# Mutating a nanobody against a response regulatory domain

The surface this nanobody covers is made of a helix, a neighbouring strand and the loop between them, with further contacts toward the end of the chain. It belongs to a response regulatory domain-containing protein from Desulfosarcina.

Target sequence: MLLLYAKVQNGVTRALKPILNGRSPGVGLETYADLNDLFDRLHKPRFNLEIGILDIASEGELDRLLTIRELLSDMRLVLVLPDKNPHTVAKAHALAPRFITFADAGIAPLASVISKMLACRTMPMTAPPAAPETACH

Starting nanobody: QVQLVESGGGLVRPGGSLRLSCAASGSTSNLDIYGWYRQAPGKQRELVARIIYESIPNYADSVKGRFTISRDNAKNAVYLQMNSLKPEDTAVYYCNAENVFNSFSDYWGQGTQVTVSS

The two are predicted to dock like this:
Amino acid sequence: MLLLYAKVQNGVTRALKPILNGRSPGVGLETYADLNDLFDRLHKPRFNLEIGILDIASEGELDRLLTIRELLSDMRLVLVLPDKNPHTVAKAHALAPRFITFADAGIAPLASVISKMLACRTMPMTAPPAAPETACH
Amino acid sequence: QVQLVESGGGLVRPGGSLRLSCAASGSTSNLDIYGWYRQAPGKQRELVARIIYESIPNYADSVKGRFTISRDNAKNAVYLQMNSLKPEDTAVYYCNAENVFNSFSDYWGQGTQVTVSS
């Protein structure tokens, strides 16, 4: 199960549909365009939420997401940030993301990463691996 | 393509100090997250200190106020100043560097032994 937050979902949703239809049939997608609705959802049982995609439109949205980072910690997070400002990027790492891309980077990086993450479905990144190589991205 | 080389480990008495160094070489683009981890015998590797760009560092509770991570971008190096060392700090210390945009691209040094003993 994937969770998507985006105020404007057409671009990100468009990137995800081919992946869900072609490579990972049976993987559901929950979508939210309002942070309050997202927050309400995350306070409910989150069984089988594996990947969270957060399209963050502003620093203010990032700040709000950080107030609930504990509720997000069960998911492998992919962030779409509004810009490459080092301050914004550094702040976003408090969410422990697996991948960061940007609103202006196009669809392909997001689609590629989600395909790879769906192929490898079980490993939390809460501790460094004991060995240097991993089979799972 | 990226090598991390730690140095500065050794034997020190309780209350002493050591400074660990980690030099990064190779294709270091976007390697802007650096960390020190440690592993004592029979224990899991644990985070000691982590810094992203030149932001405020993050420390394990057990080392706050005693250890300081710092970075020298000109030398492509990261340091761990360890003060007021305790026997519990005995471990192999590892340098880690991560791609700031992609956690799947990270690198580890071979480790340096720190022993705190009377």

Every structure and binding effect described here is computed rather than measured. Numbering is sequential along each chain and follows no antibody scheme.

At the start, binder I33 in CDR1 and I52 and Y53 in CDR2 rest on the target helix spanning P86 to H93. CDR3 runs from that helix along target R98 to F102, while framework Y37 and W108 touch target P128 and P129. Each variant is made from the best design so far, the incumbent, and compared with it.

## 1. V to R at position 100

This variant's predicted grip on the target is far looser than before. Binder V100 in CDR3 lies against target H93 and hydrogen-bonds to it through the backbone. With arginine, no reliable binding pose emerges. A long, charged side chain plausibly fits poorly where compact valine sits. The starting design remains the incumbent.

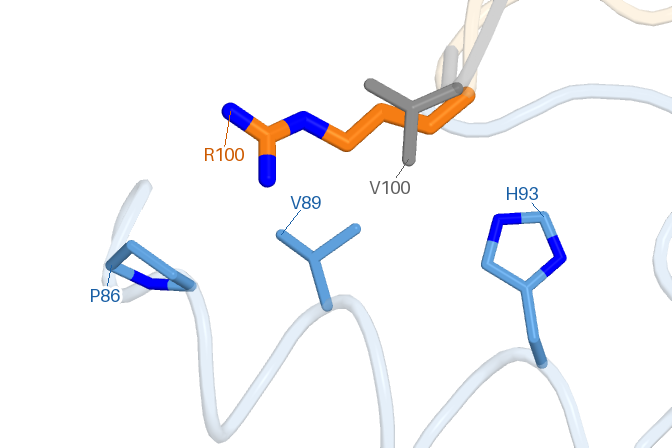
V to R at binder position 100, with the old side chain gray, the new one orange and target P86, V89 and H93 blue. Only one of the repeated predictions is pictured each time, with dashes for its possible hydrogen bonds; the text counts only contacts that most of the models share.

## 2. S to D at position 105

This mutation is predicted to make the nanobody a tighter binder than the incumbent. Neither serine nor aspartate at this CDR3 position keeps a steady contact with the target, so the contacts do not explain the gain. D105 is carried forward.

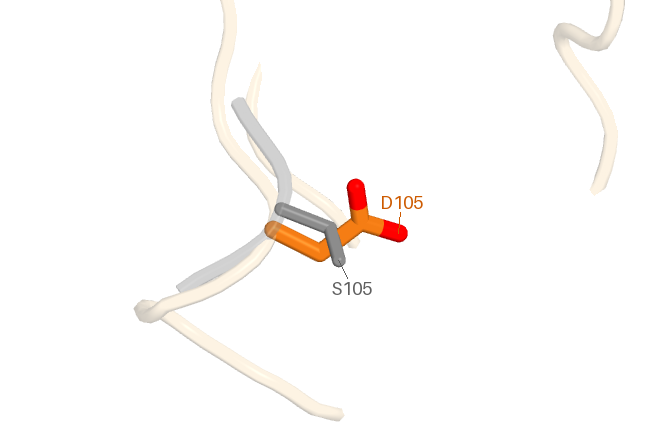
S to D at binder position 105, with no target residue close enough to draw.

## 3. F to V at position 101 and N to H at position 102

Against the incumbent, this pair is computed to be far weaker. Binder F101 nestles among target V89, I100 and F102 and pairs its backbone with I100, while binder N102 touches target F99. The variant cannot be placed with confidence. Shrinking the aromatic side chain may leave a hydrophobic patch unfilled, but either mutation could be responsible. Both are dropped.

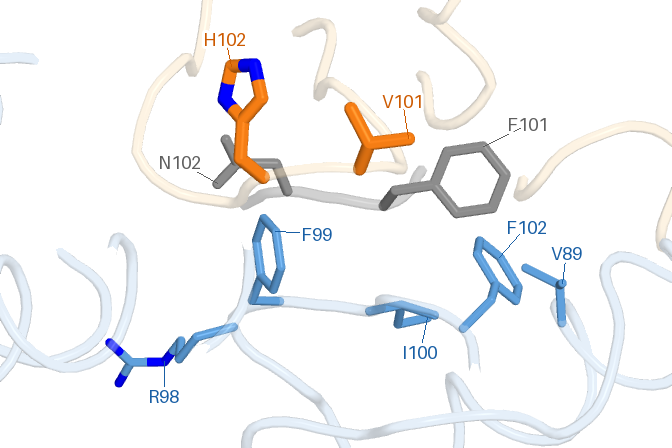
F to V at position 101 and N to H at position 102, laid onto the earlier pose beside target V89, R98, F99, I100 and F102.

## 4. N to D at position 102 and F to L at position 104

The modelled grip is tighter than before. Binder D102 keeps asparagine's contact with target F99 and adds a salt bridge to target R98. Binder F104 lies against target R98, V113 and M117, whereas L104 meets R98 and H137, and the pose shifts. The new charge pair is an attractive explanation, though this variant cannot separate the mutations. Both join the incumbent.

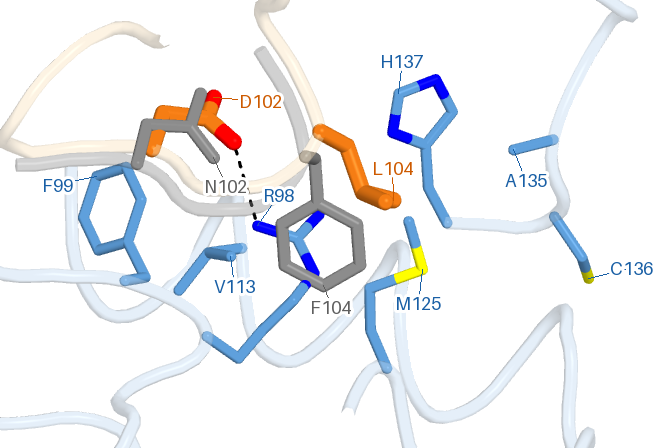
N to D at position 102 and F to L at position 104, with target residues including R98, F99, V113 and H137.

## 5. L to E at position 104

Glutamate is expected to make a much looser binder than the incumbent. Binder L104 leans on target R98 and H137, but the variant finds no dependable pose. An acid might seem a natural partner for R98, yet the result suggests that nonpolar packing matters more here. Leucine stays.

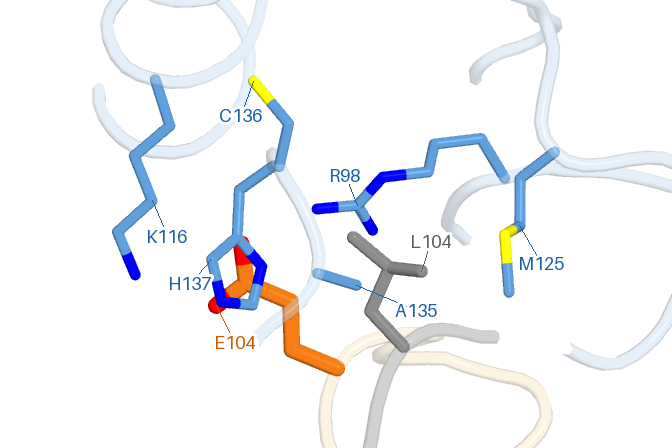
L to E at position 104, laid onto the earlier pose near target R98, K116 and H137.

## 6. I to Y at position 56

Compared with the incumbent, predicted binding is stronger. Binder I56 in CDR2 has no lasting contact with the target, whereas tyrosine reaches H87 and A90 on the target helix. The longer aromatic side chain probably helps by covering surface that isoleucine cannot reach. Y56 is carried forward.

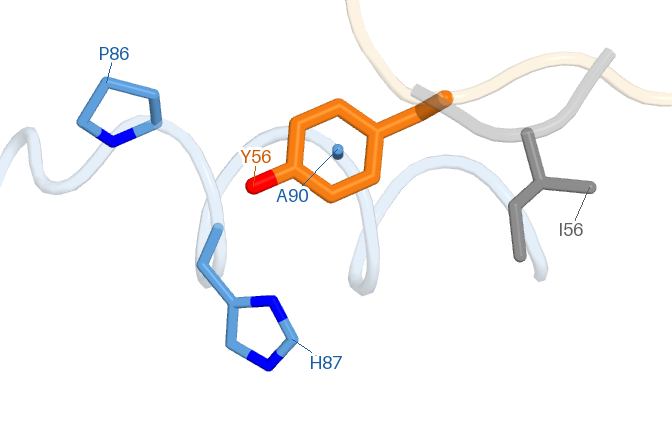
I to Y at position 56, beside target P86, H87 and A90.

## 7. V to Y at position 100 and S to L at position 103

This variant's computed hold is far looser than before. In the incumbent, V100 sits against target H93, and S103 lies along target R98, hydrogen-bonding to its backbone. The variant has no trustworthy pose. Both mutations add bulk, and leucine removes a hydroxyl, so crowding or lost hydrogen bonding could be at work. Neither is kept.

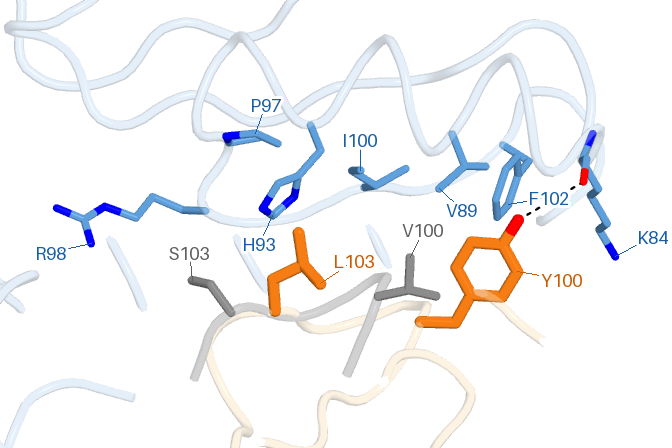
V to Y at position 100 and S to L at position 103, with target residues including V89, H93, P97 and R98.

## 8. I to S at position 33

Serine is predicted to loosen binding greatly relative to the incumbent. Binder I33 presses on target H93, which serine only grazes. The pose shifts: binder Y53 leaves target V89, and binder D102 loses its salt bridge to target R98. New contacts, binder L104 on target M117 and a salt bridge from binder D105 to target K116, do not compensate. Isoleucine seems to help seat the whole nanobody, and it stays.

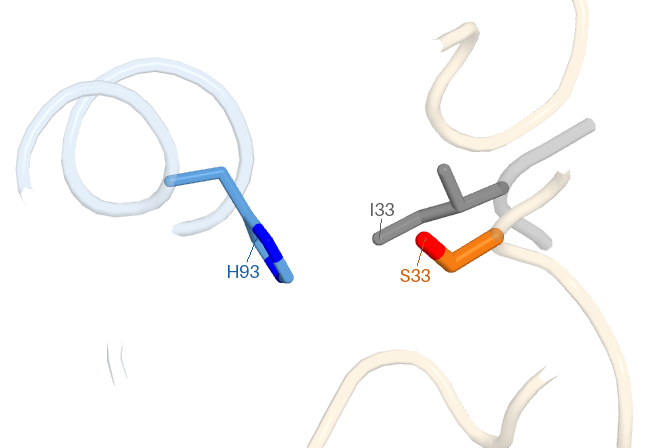
I to S at position 33, next to target H93.

## 9. V to H at position 100 and F to M at position 101

Set against the incumbent, this pair is modelled as far weaker. Binder V100 and F101 together cover target H93, V89, I100 and F102, and their replacements yield no convincing pose. Histidine is larger and more polar than valine, and methionine trades a flat ring for a flexible chain. Either could disturb the fit, and both are discarded.

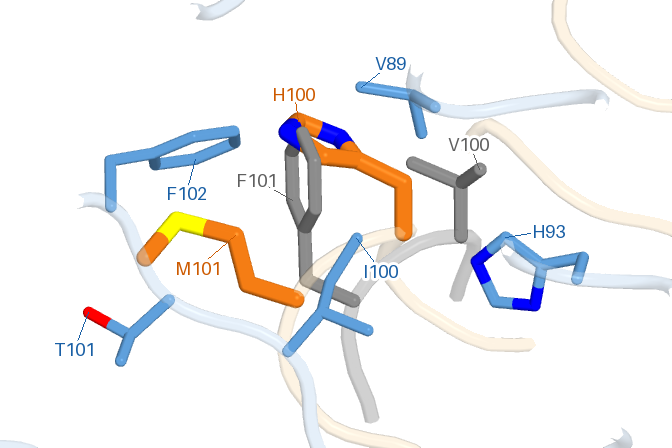
V to H at position 100 and F to M at position 101, near target V89, H93, I100 and F102.

## 10. Y to W at position 53

The predicted grip is much looser than before. Tryptophan touches target P86 and V89 just as tyrosine does, and binder Y56 gains a hydrogen bond to target H87. The losses lie in CDR3: D102 loses its salt bridge to target R98, S103 a hydrogen bond to the R98 backbone, and L104 its contact with target H137. The larger ring may strain the fit across the interface. Y53 is retained.

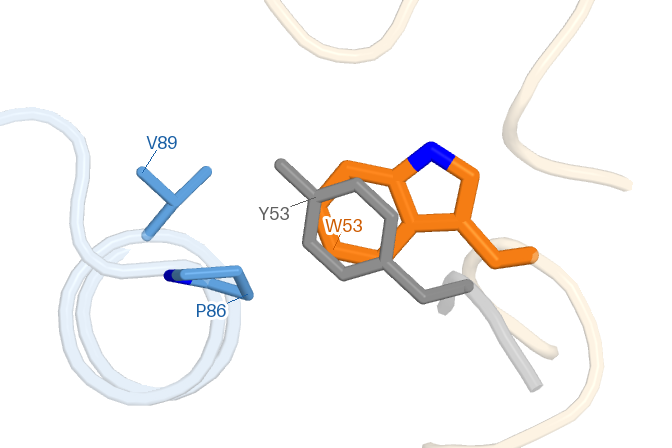
Y to W at position 53, beside target P86 and V89.

## 11. D to S at position 102

This mutation is expected to give a looser binder than the incumbent. Serine still touches target F99 but cannot form the salt bridge to target R98, and binder L104 also loses contact with R98. As a single mutation, it supports the inference that the negative charge is useful here. D102 stays.

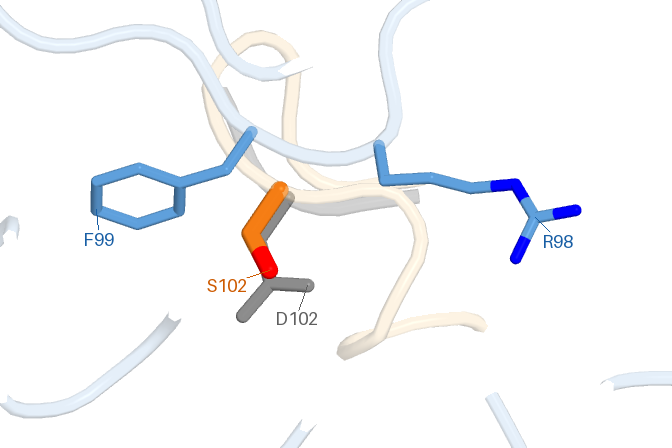
D to S at position 102, with target R98 and F99.

## 12. Y to D at position 56 and V to Q at position 100

Versus the incumbent, computed binding is far weaker. Binder Y56 covers target H87 and A90, and binder V100 meets target H93. With both replaced, the pose is too uncertain to interpret. Polar side chains may suit these packing roles poorly, though their separate effects are unknown. The incumbent stands.

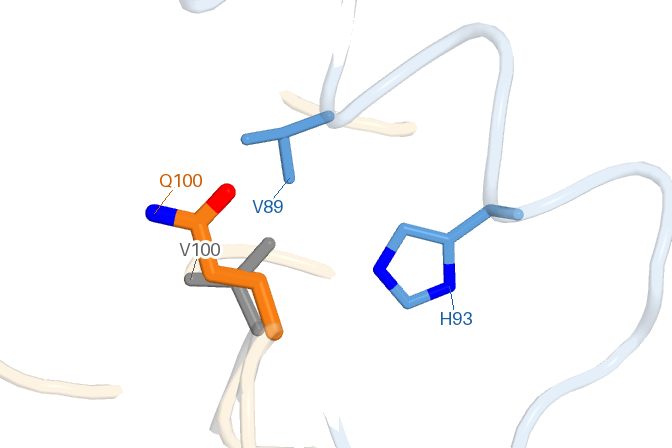
V to Q at position 100, near target V89 and H93.

## 13. R to H at position 50

This variant's modelled hold is far looser than before. Binder R50 in CDR2 only brushes target H93, yet histidine leaves the nanobody without a reliable pose. So light a contact does not explain so large a loss. R50 is kept.

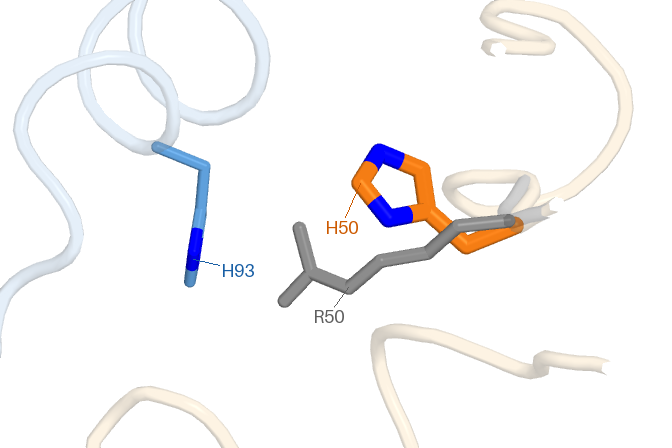
R to H at position 50, laid onto the earlier pose beside target H93.

## 14. F to I at position 101

Isoleucine is predicted to make binding looser than the incumbent's. It preserves the backbone pairing with target I100 and the packing against target I100 and F102, but no longer reaches target V89. Binder Y56 picks up target P86 without making up the difference. Phenylalanine apparently spans the patch better than a smaller hydrophobic residue, and it stays.

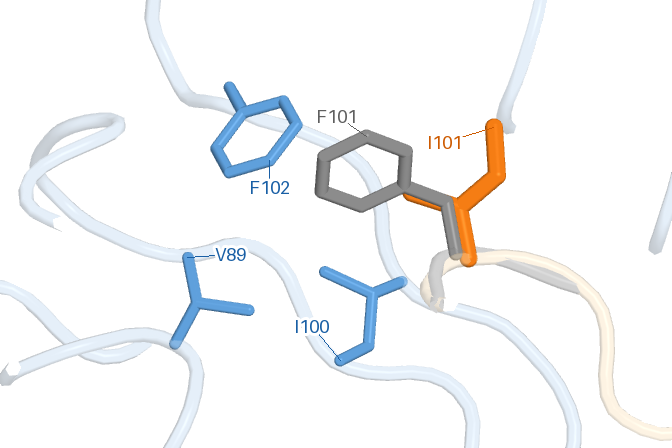
F to I at position 101, among target V89, I100 and F102.

## 15. S to W at position 103

Next to the incumbent, this variant is computed to be far weaker. Tryptophan keeps the backbone pairing and packing with target R98 and adds target A127, but lacks serine's side-chain hydrogen bond to the R98 backbone. Binder D102 and L104 also lose their hold on R98. The bulky ring probably disrupts the arrangement around this arginine, and it is not kept.

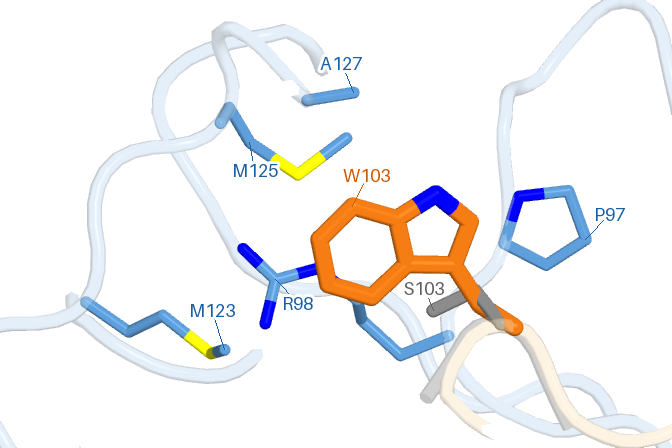
S to W at position 103, with target residues including P97, R98 and A127.

## The resulting design

The best design is variant 6, which carries I to Y at position 56, N to D at position 102, F to L at position 104 and S to D at position 105. It is predicted to bind far better than the starting nanobody, with moderate confidence in the modelled interface.

Final nanobody: QVQLVESGGGLVRPGGSLRLSCAASGSTSNLDIYGWYRQAPGKQRELVARIIYESYPNYADSVKGRFTISRDNAKNAVYLQMNSLKPEDTAVYYCNAENVFDSLDDYWGQGTQVTVSS

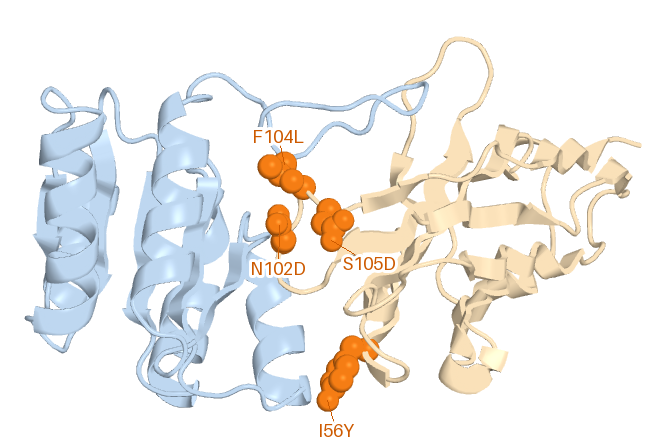
The whole final complex, with the target pale blue, the binder pale orange and side chains that differ from the start as orange spheres.

## What this target wants from a binder

Along the target helix, the predictions favor hydrophobic and aromatic cover: binder I33, I52 and compact V100 around target H93, binder Y53 on target P86 and V89, and binder Y56 on target H87 and A90.

Along the strand and loop, they favor a CDR3 that pairs backbone to backbone with target I100 and R98. Binder F101 spans the hydrophobic patch, while acidic D102, small hydroxyl-bearing S103 and nonpolar L104 surround target R98. Binder R50 and D105 are also preferred, for reasons the contacts leave open.

The predictions argue against arginine at binder position 100, and less directly against other large or polar residues there. They also disfavor serine at 33 or 102, smaller side chains at 101, tryptophan at 53 or 103, and glutamate at 104. A contact gained elsewhere is not expected to repay disturbing the network around target R98.